# Side-chain preferences of a minibinder against a Myxococcus DUF6884 protein

The target is a DUF6884 domain-containing protein from Myxococcus, possibly represented here by a single domain.

Target sequence: MSGPLRIGLVGCGKAKLEHAAPAGQLYTGSLFRGAVAVATARCGPNVMVLSAKHGLVPLEVCVEPYELSLLRLSREERQQWGELVINELEWRFIGVEEAELLVYAGAPYVDALRPHLREGWTLTEPLAGLQIGERLAWLARERAALADREAAGGVQ

The site centers on a target helix that presents Gln80, Trp81, Leu84, Asn87, Trp91 and Arg92, along with the acidic Glu83, Glu88 and Glu90. Loops flank it, one contributing residues from Ala52 to Val63 and another Ile94 and Glu97. The binder has 78 residues in three helices, of which the first two face the site.

Starting binder sequence: MSAIQREFIRFVERFAREIILEMARVFRKRGEKKMIERFLKWLVWRGRRVGLSEEEIEELMEKFLELYAKAVEILKSQ

All structures and effects on binding described here are computed predictions, and none has been checked by experiment. Each mutant is made from the best design so far and compared with it.

## The target helix and its neighboring loops

With W42V, the modelled interface deteriorates sharply. Trp42, in binder helix 2, lies against the target's Leu84, Asn87, Glu88 and Trp91 and hydrogen bonds to Glu88. Valine keeps some of this packing but loses Leu84 and the hydrogen bond, and binder Arg38 and Trp45 also lose packing. The indole probably suits this spot because it combines a broad surface with a hydrogen bond donor.

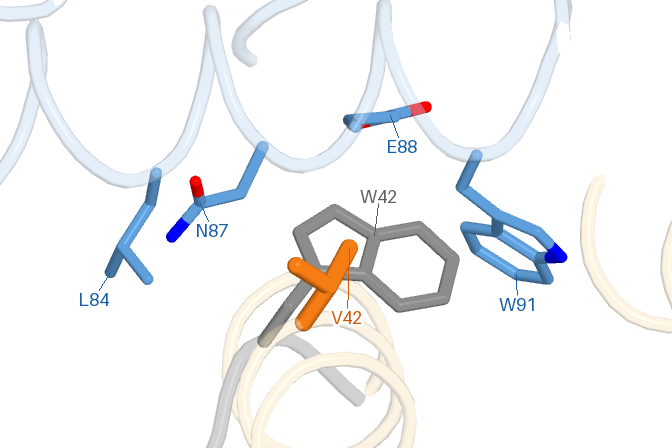
W42V beside target Leu84, Asn87, Glu88 and Trp91, with the old side chain in gray, the new one in orange and target residues in blue. These views use one predicted model apiece and draw its polar contacts as dashes; the description keeps to bonds found in a majority of the models.

R38W+W45I has a strongly negative predicted effect. In binder helix 2, Arg38 hydrogen bonds to target Asn87, pairs with Glu90 and leans on Trp91, while Trp45 covers target Gln80, Trp81 and Leu84. The mutant cannot be placed reliably on the target, so its contacts are unknown. Removing the charge, shrinking the aromatic side chain or both could be responsible.

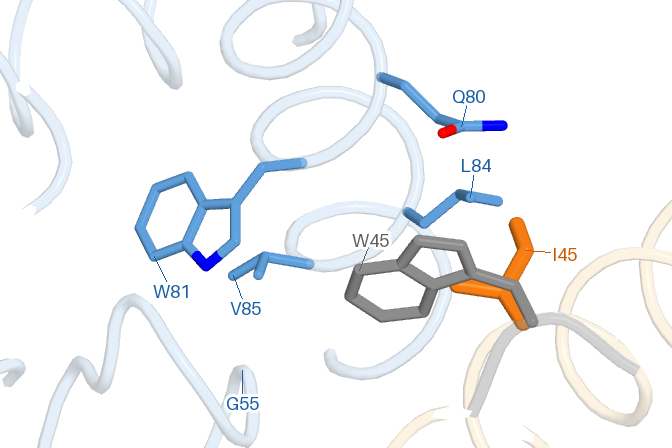
W45I, with the mutant overlaid on the earlier pose, near target Gln80, Trp81 and Leu84.

For A3Y+E7F, in binder helix 1, the predicted effect is negative. Tyr3 keeps alanine's contact with target Cys62 and also reaches Ala20. Phe7 rests on target Pro58 and Val61 as glutamate does, but cannot form its salt bridge to Arg92. That loss may matter, although packing also shifts elsewhere along the binder helix and neither substitution is tested alone.

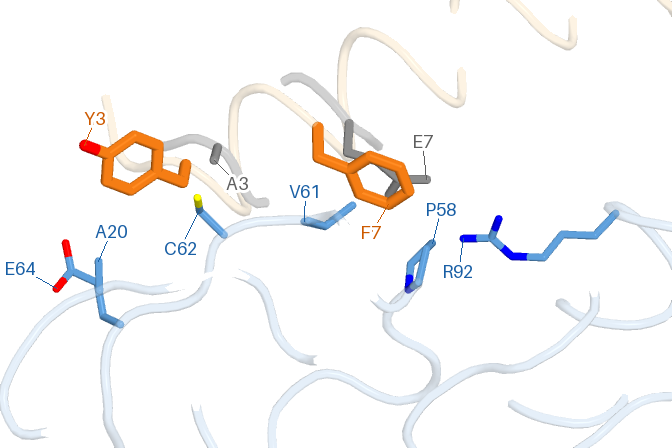
A3Y+E7F with target Ala20, Pro58, Val61, Cys62 and Arg92.

R38K leaves the modelled interface about as good as before. The binder's lysine retains the salt bridge to target Glu90 and the packing against Trp91, and it touches Asn87 without hydrogen bonding to it. A long, positively charged side chain appears to be enough here. The starting design remains the best so far.

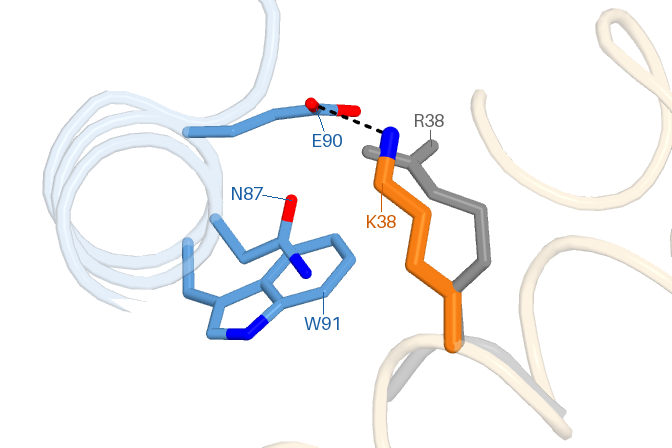
R38K next to target Asn87, Glu90 and Trp91.

F15Y+R49G makes the modelled interface deteriorate greatly. Phe15, in binder helix 1, contacts target Trp91 and Arg92, whereas tyrosine contacts only Trp91. Arg49, in binder helix 2, lies along target Lys53 and hydrogen bonds to the backbone of Ala52 and Lys53. Glycine offers just a backbone hydrogen bond to target His54, and it also tends to loosen helices. Either substitution could contribute.

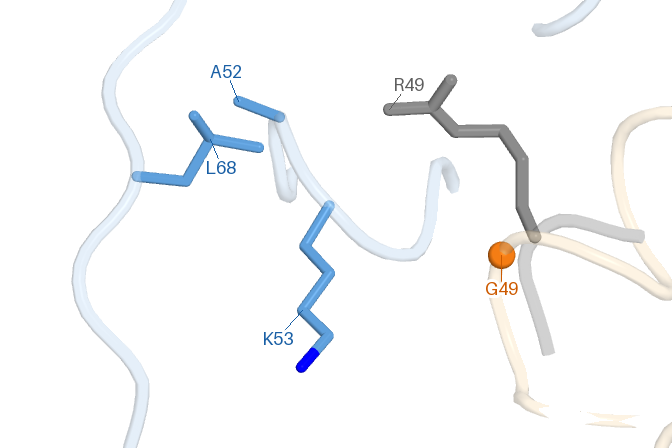
R49G with target Ala52, Lys53 and Leu68.

## Helix 1 and the edges of the site

The predicted effect of I4V+R48K is neutral. Near the start of binder helix 1, Ile4 sits among target His54, Val57, Val61 and Val63, and the smaller valine keeps only His54 and Val63. Binder position 48, in helix 2, has no lasting target contact as arginine or lysine. This edge seems to tolerate some loss of packing.

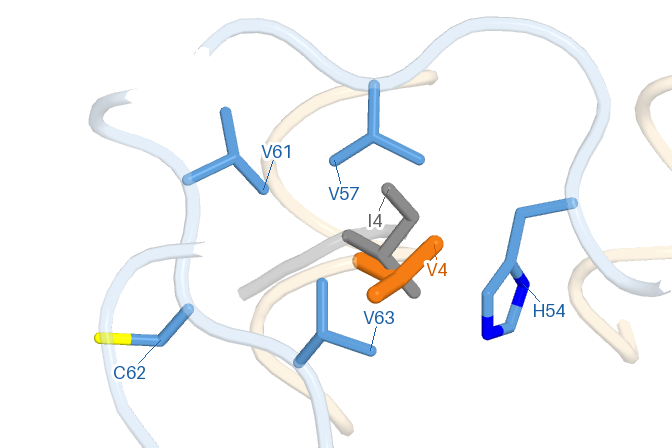
I4V among target His54, Val57, Val61 and Val63.

I4L+I19Y produces little predicted change. Leucine at binder position 4 keeps the same target partners as valine, His54 and Val63. Farther along helix 1, Tyr19 takes over isoleucine's contact with target Ile94, which binder Glu22 now touches too. The exact shape of these two side chains appears to matter little.

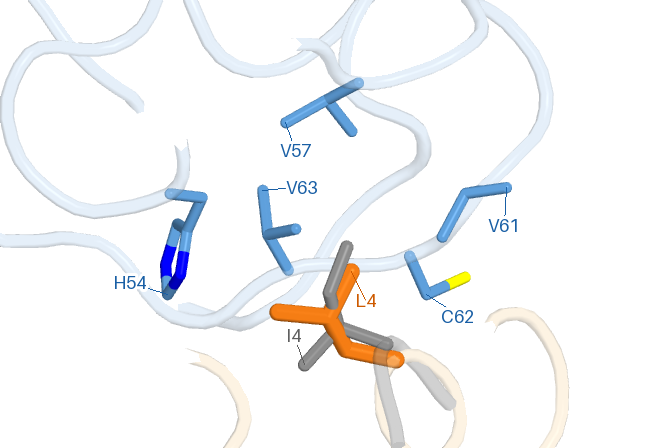
I4L among target His54, Val57, Val61 and Val63.

With K29Q, the modelled interface is neither better nor worse. Neither lysine nor glutamine steadily engages the target from this position in binder helix 1. Elsewhere, binder Ile4 loses target Val57, and binder Glu7 loses Pro58 and its salt bridge to Arg92, which suggests that this bridge alone is worth little.

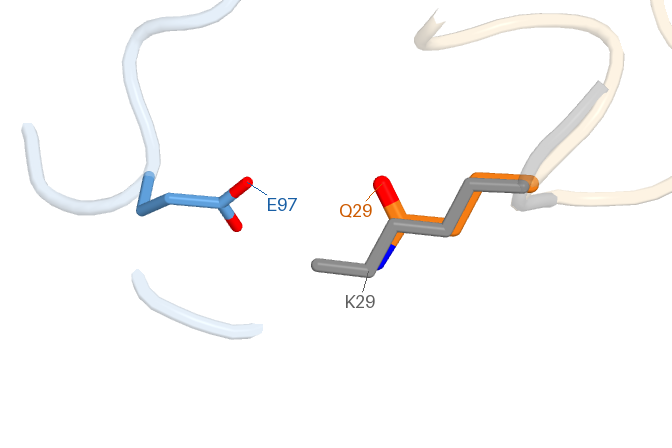
K29Q shown with target Glu97.

E7Y+M61K improves the modelled interface and becomes the best design so far. Binder Tyr7 keeps the packing against target Pro58 and Val61 and replaces the salt bridge to Arg92 with a hydrogen bond. Binder Arg46 also no longer sits close to the like charge of target Arg92, while binder Phe11 loses target Trp91. A ring with a polar tip plausibly serves both the nonpolar loop residues and the arginine, as phenylalanine cannot. Binder position 61, in helix 3, has no steady target contact before or after, but an indirect contribution from M61K remains possible.

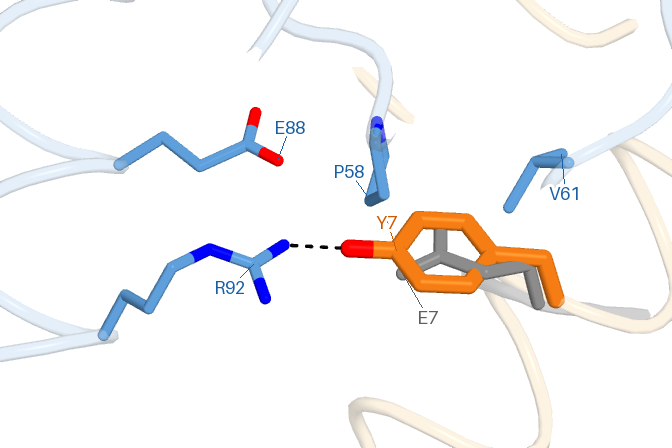
E7Y beside target Pro58, Val61, Glu88 and Arg92.

V50L has essentially no predicted effect and is not carried forward. In binder helix 2, valine and leucine both only graze target His54, so the extra carbon finds nothing new to cover.

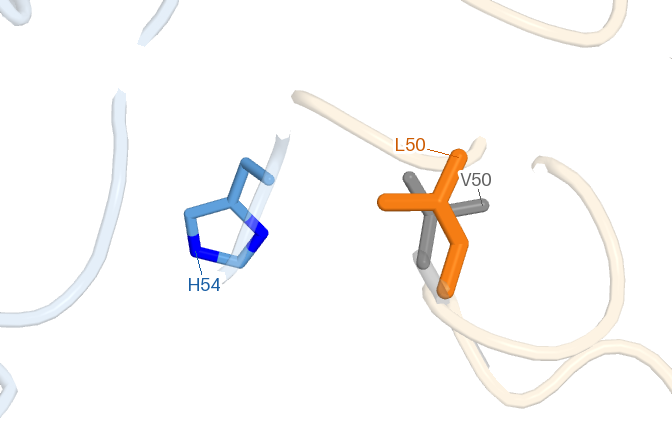
V50L near target His54.

## Charged and aromatic contacts along the target helix

The predicted effect of R38Y+W45T is strongly negative. Binder Tyr38 still meets target Trp91 but lacks arginine's bonds to Asn87 and Glu90. Binder Thr45 makes no steady contact, giving up the target's Gln80, Trp81 and Leu84, and the binder adopts a different pose. As with R38W+W45I, the loss of charge cannot be separated from the loss of the large ring.

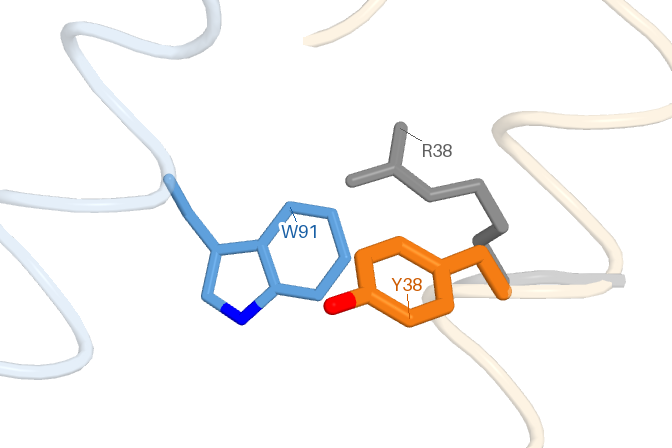
R38Y near target Trp91, with the earlier binder overlaid on the mutant's pose.

Under Y7K+R30Y, the modelled interface deteriorates substantially. Binder Lys7 keeps only target Val61, losing Pro58 and the hydrogen bond to Arg92, whose positive charge may repel it. Binder Ala3 also parts from target Cys62. At the other end of helix 1, Tyr30 trades arginine's salt bridge with target Glu90 for a hydrogen bond to Glu97. The cost could arise at either end.

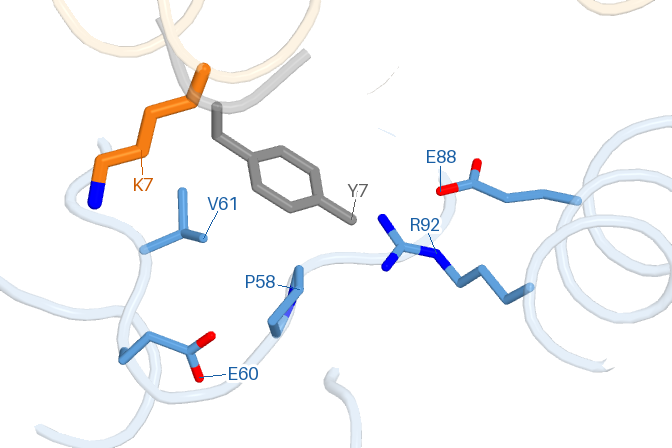
Y7K with target Pro58, Glu60, Val61 and Arg92.

R46K has a positive predicted effect and joins E7Y+M61K in the best design so far. From binder helix 2, both arginine and lysine hydrogen bond to the backbone of target His54 and Leu56, lie against Glu88 and form a salt bridge with it. A positive group here thus links the target's loop and helix. The contacts are unchanged and do not explain why lysine fares better.

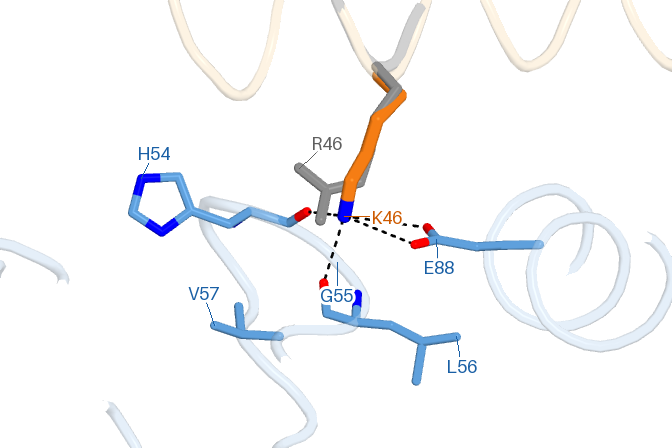
R46K among target His54, Gly55, Leu56 and Glu88.

K41N+K46S has a large negative predicted effect. In binder helix 2, Asn41 loses lysine's salt bridge to target Glu83 and finds no other partner. Ser46 gives up the bonds to target Glu88 and the loop backbone, merely brushing Leu84 and Asn87 in an altered pose. Short, neutral side chains probably lack the reach and charge this acidic surface favors, though each substitution's share is unknown.

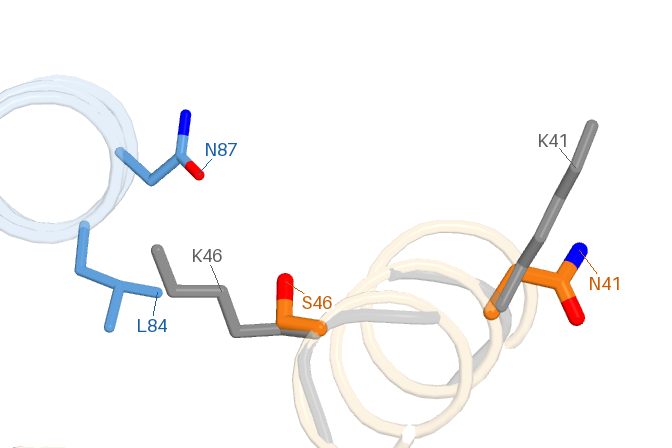
K41N+K46S near target Leu84 and Asn87, with the earlier binder overlaid on the mutant's pose.

With W42Q+W45L, the modelled interface deteriorates severely. The binder sits differently, with Gln42 hydrogen bonding to target Asn87 and Trp91 but losing tryptophan's contacts with Leu84 and Glu88. Binder Leu45 has no steady partner. The new hydrogen bonds apparently cannot replace two broad rings, in keeping with the result for W42V alone.

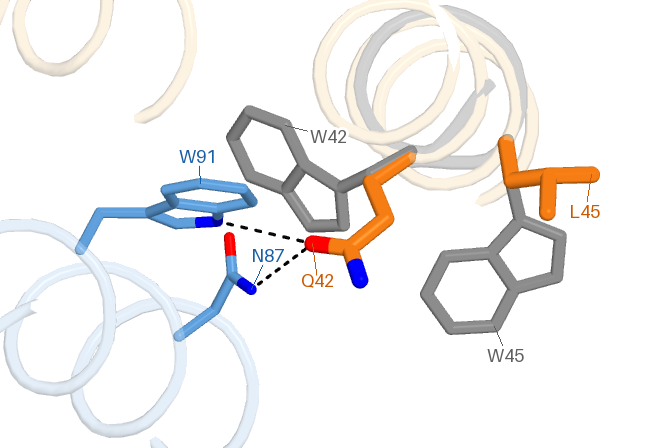
W42Q+W45L near target Asn87 and Trp91, with the earlier binder overlaid on the mutant's pose.

## The patch around target Trp91 and Ile94

On its own, F15Y has a negative predicted effect. Binder Tyr15 again keeps target Trp91 and loses Arg92. Although binder Phe11 regains Trp91, binder Val26, Phe27 and Arg30 lose their contacts with target Ile94, Trp91 and Glu90, respectively. The added hydroxyl may fit poorly in this largely nonpolar cluster and disturb how helix 1 lies.

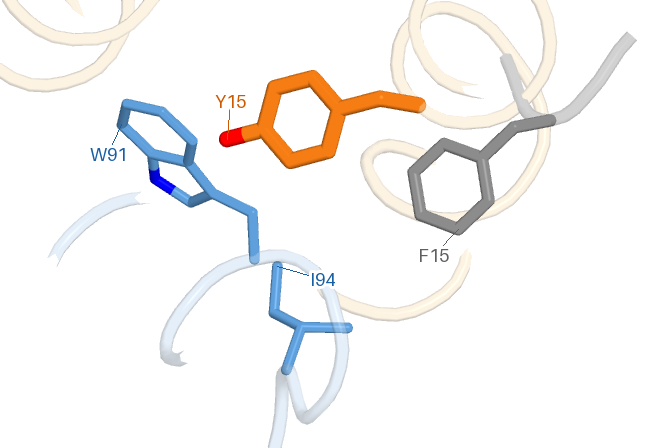
F15Y near target Trp91 and Ile94, with the earlier binder overlaid on the mutant's pose.

V26L makes little difference to the modelled interface and is not kept. Either side chain reaches target Ile94 from binder helix 1. Binder Phe15 gains contact with Ile94 and binder Lys41 with target Leu84, without a clear benefit.

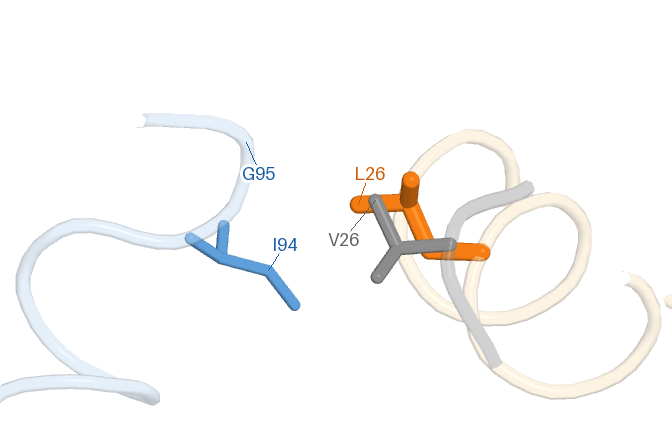
V26L beside target Ile94 and Gly95.

For M23V+L67G, the modelled interface improves, and both substitutions are kept. In binder helix 1, Val23 only skims target Ile94, as methionine does, and position 67 in helix 3 has no steady target contact in either form. The differences lie elsewhere: binder Phe11, Phe15 and Lys41 gain packing against target Trp91, Ile94 and Leu84, respectively, while binder Arg30 loses its bridge to Glu90. The helices may settle differently, but similar gains bring no benefit with V26L, so the cause is uncertain and neither substitution can take the credit.

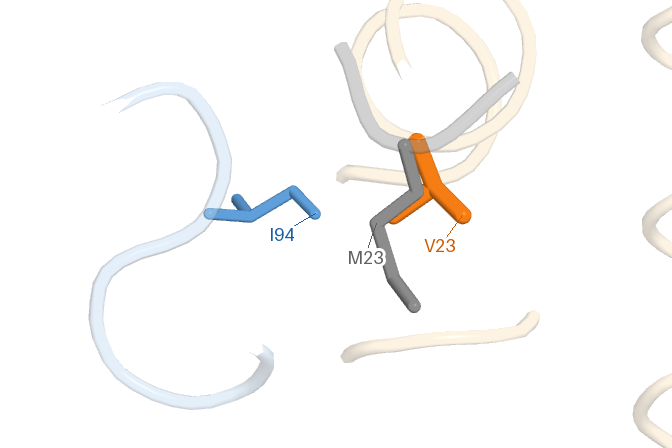
M23V shown with target Ile94.

## The interface as a whole

The best design overall carries E7Y+M23V+R46K+M61K+L67G. It is predicted to be far better than the starting design, and its interface is modelled with confidence.

Final binder sequence: MSAIQRYFIRFVERFAREIILEVARVFRKRGEKKMIERFLKWLVWKGRRVGLSEEEIEELKEKFLEGYAKAVEILKSQ

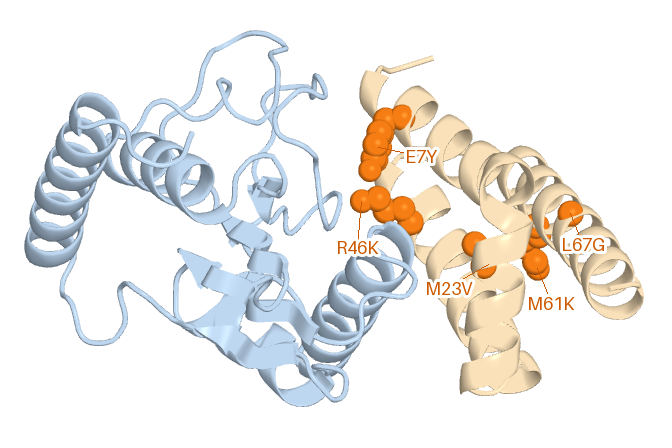
The whole final complex, with the target in pale blue, the binder in pale orange and side chains that differ from the start as orange spheres.

The predictions favor a binder whose helix 2 combines large aromatic side chains with long, positively charged ones. Binder Trp42 covers target Leu84 and Trp91 and hydrogen bonds to Glu88, while binder Trp45 covers target Gln80, Trp81 and Leu84. Lysine is preferred to arginine at binder position 46, between target Glu88 and the loop backbone, and either serves at position 38 opposite target Glu90. Binder Lys41 pairs with target Glu83, and binder Arg49 bonds to the backbone of target Ala52 and Lys53. The evidence for positions 41, 45 and 49 comes only from paired substitutions.

On binder helix 1, the favored design has tyrosine at position 7, facing target Pro58, Val61 and Arg92, and phenylalanine at position 15, within a nonpolar cluster around target Trp91 and Ile94. Binder positions 4, 26 and 50 accept the other aliphatic side chains tried. The predictions argue against shrinking the binder's interface tryptophans, removing positive charges from the contact face of helix 2, or adding a hydroxyl at position 15. With less certainty, they also disfavor phenylalanine or lysine at position 7.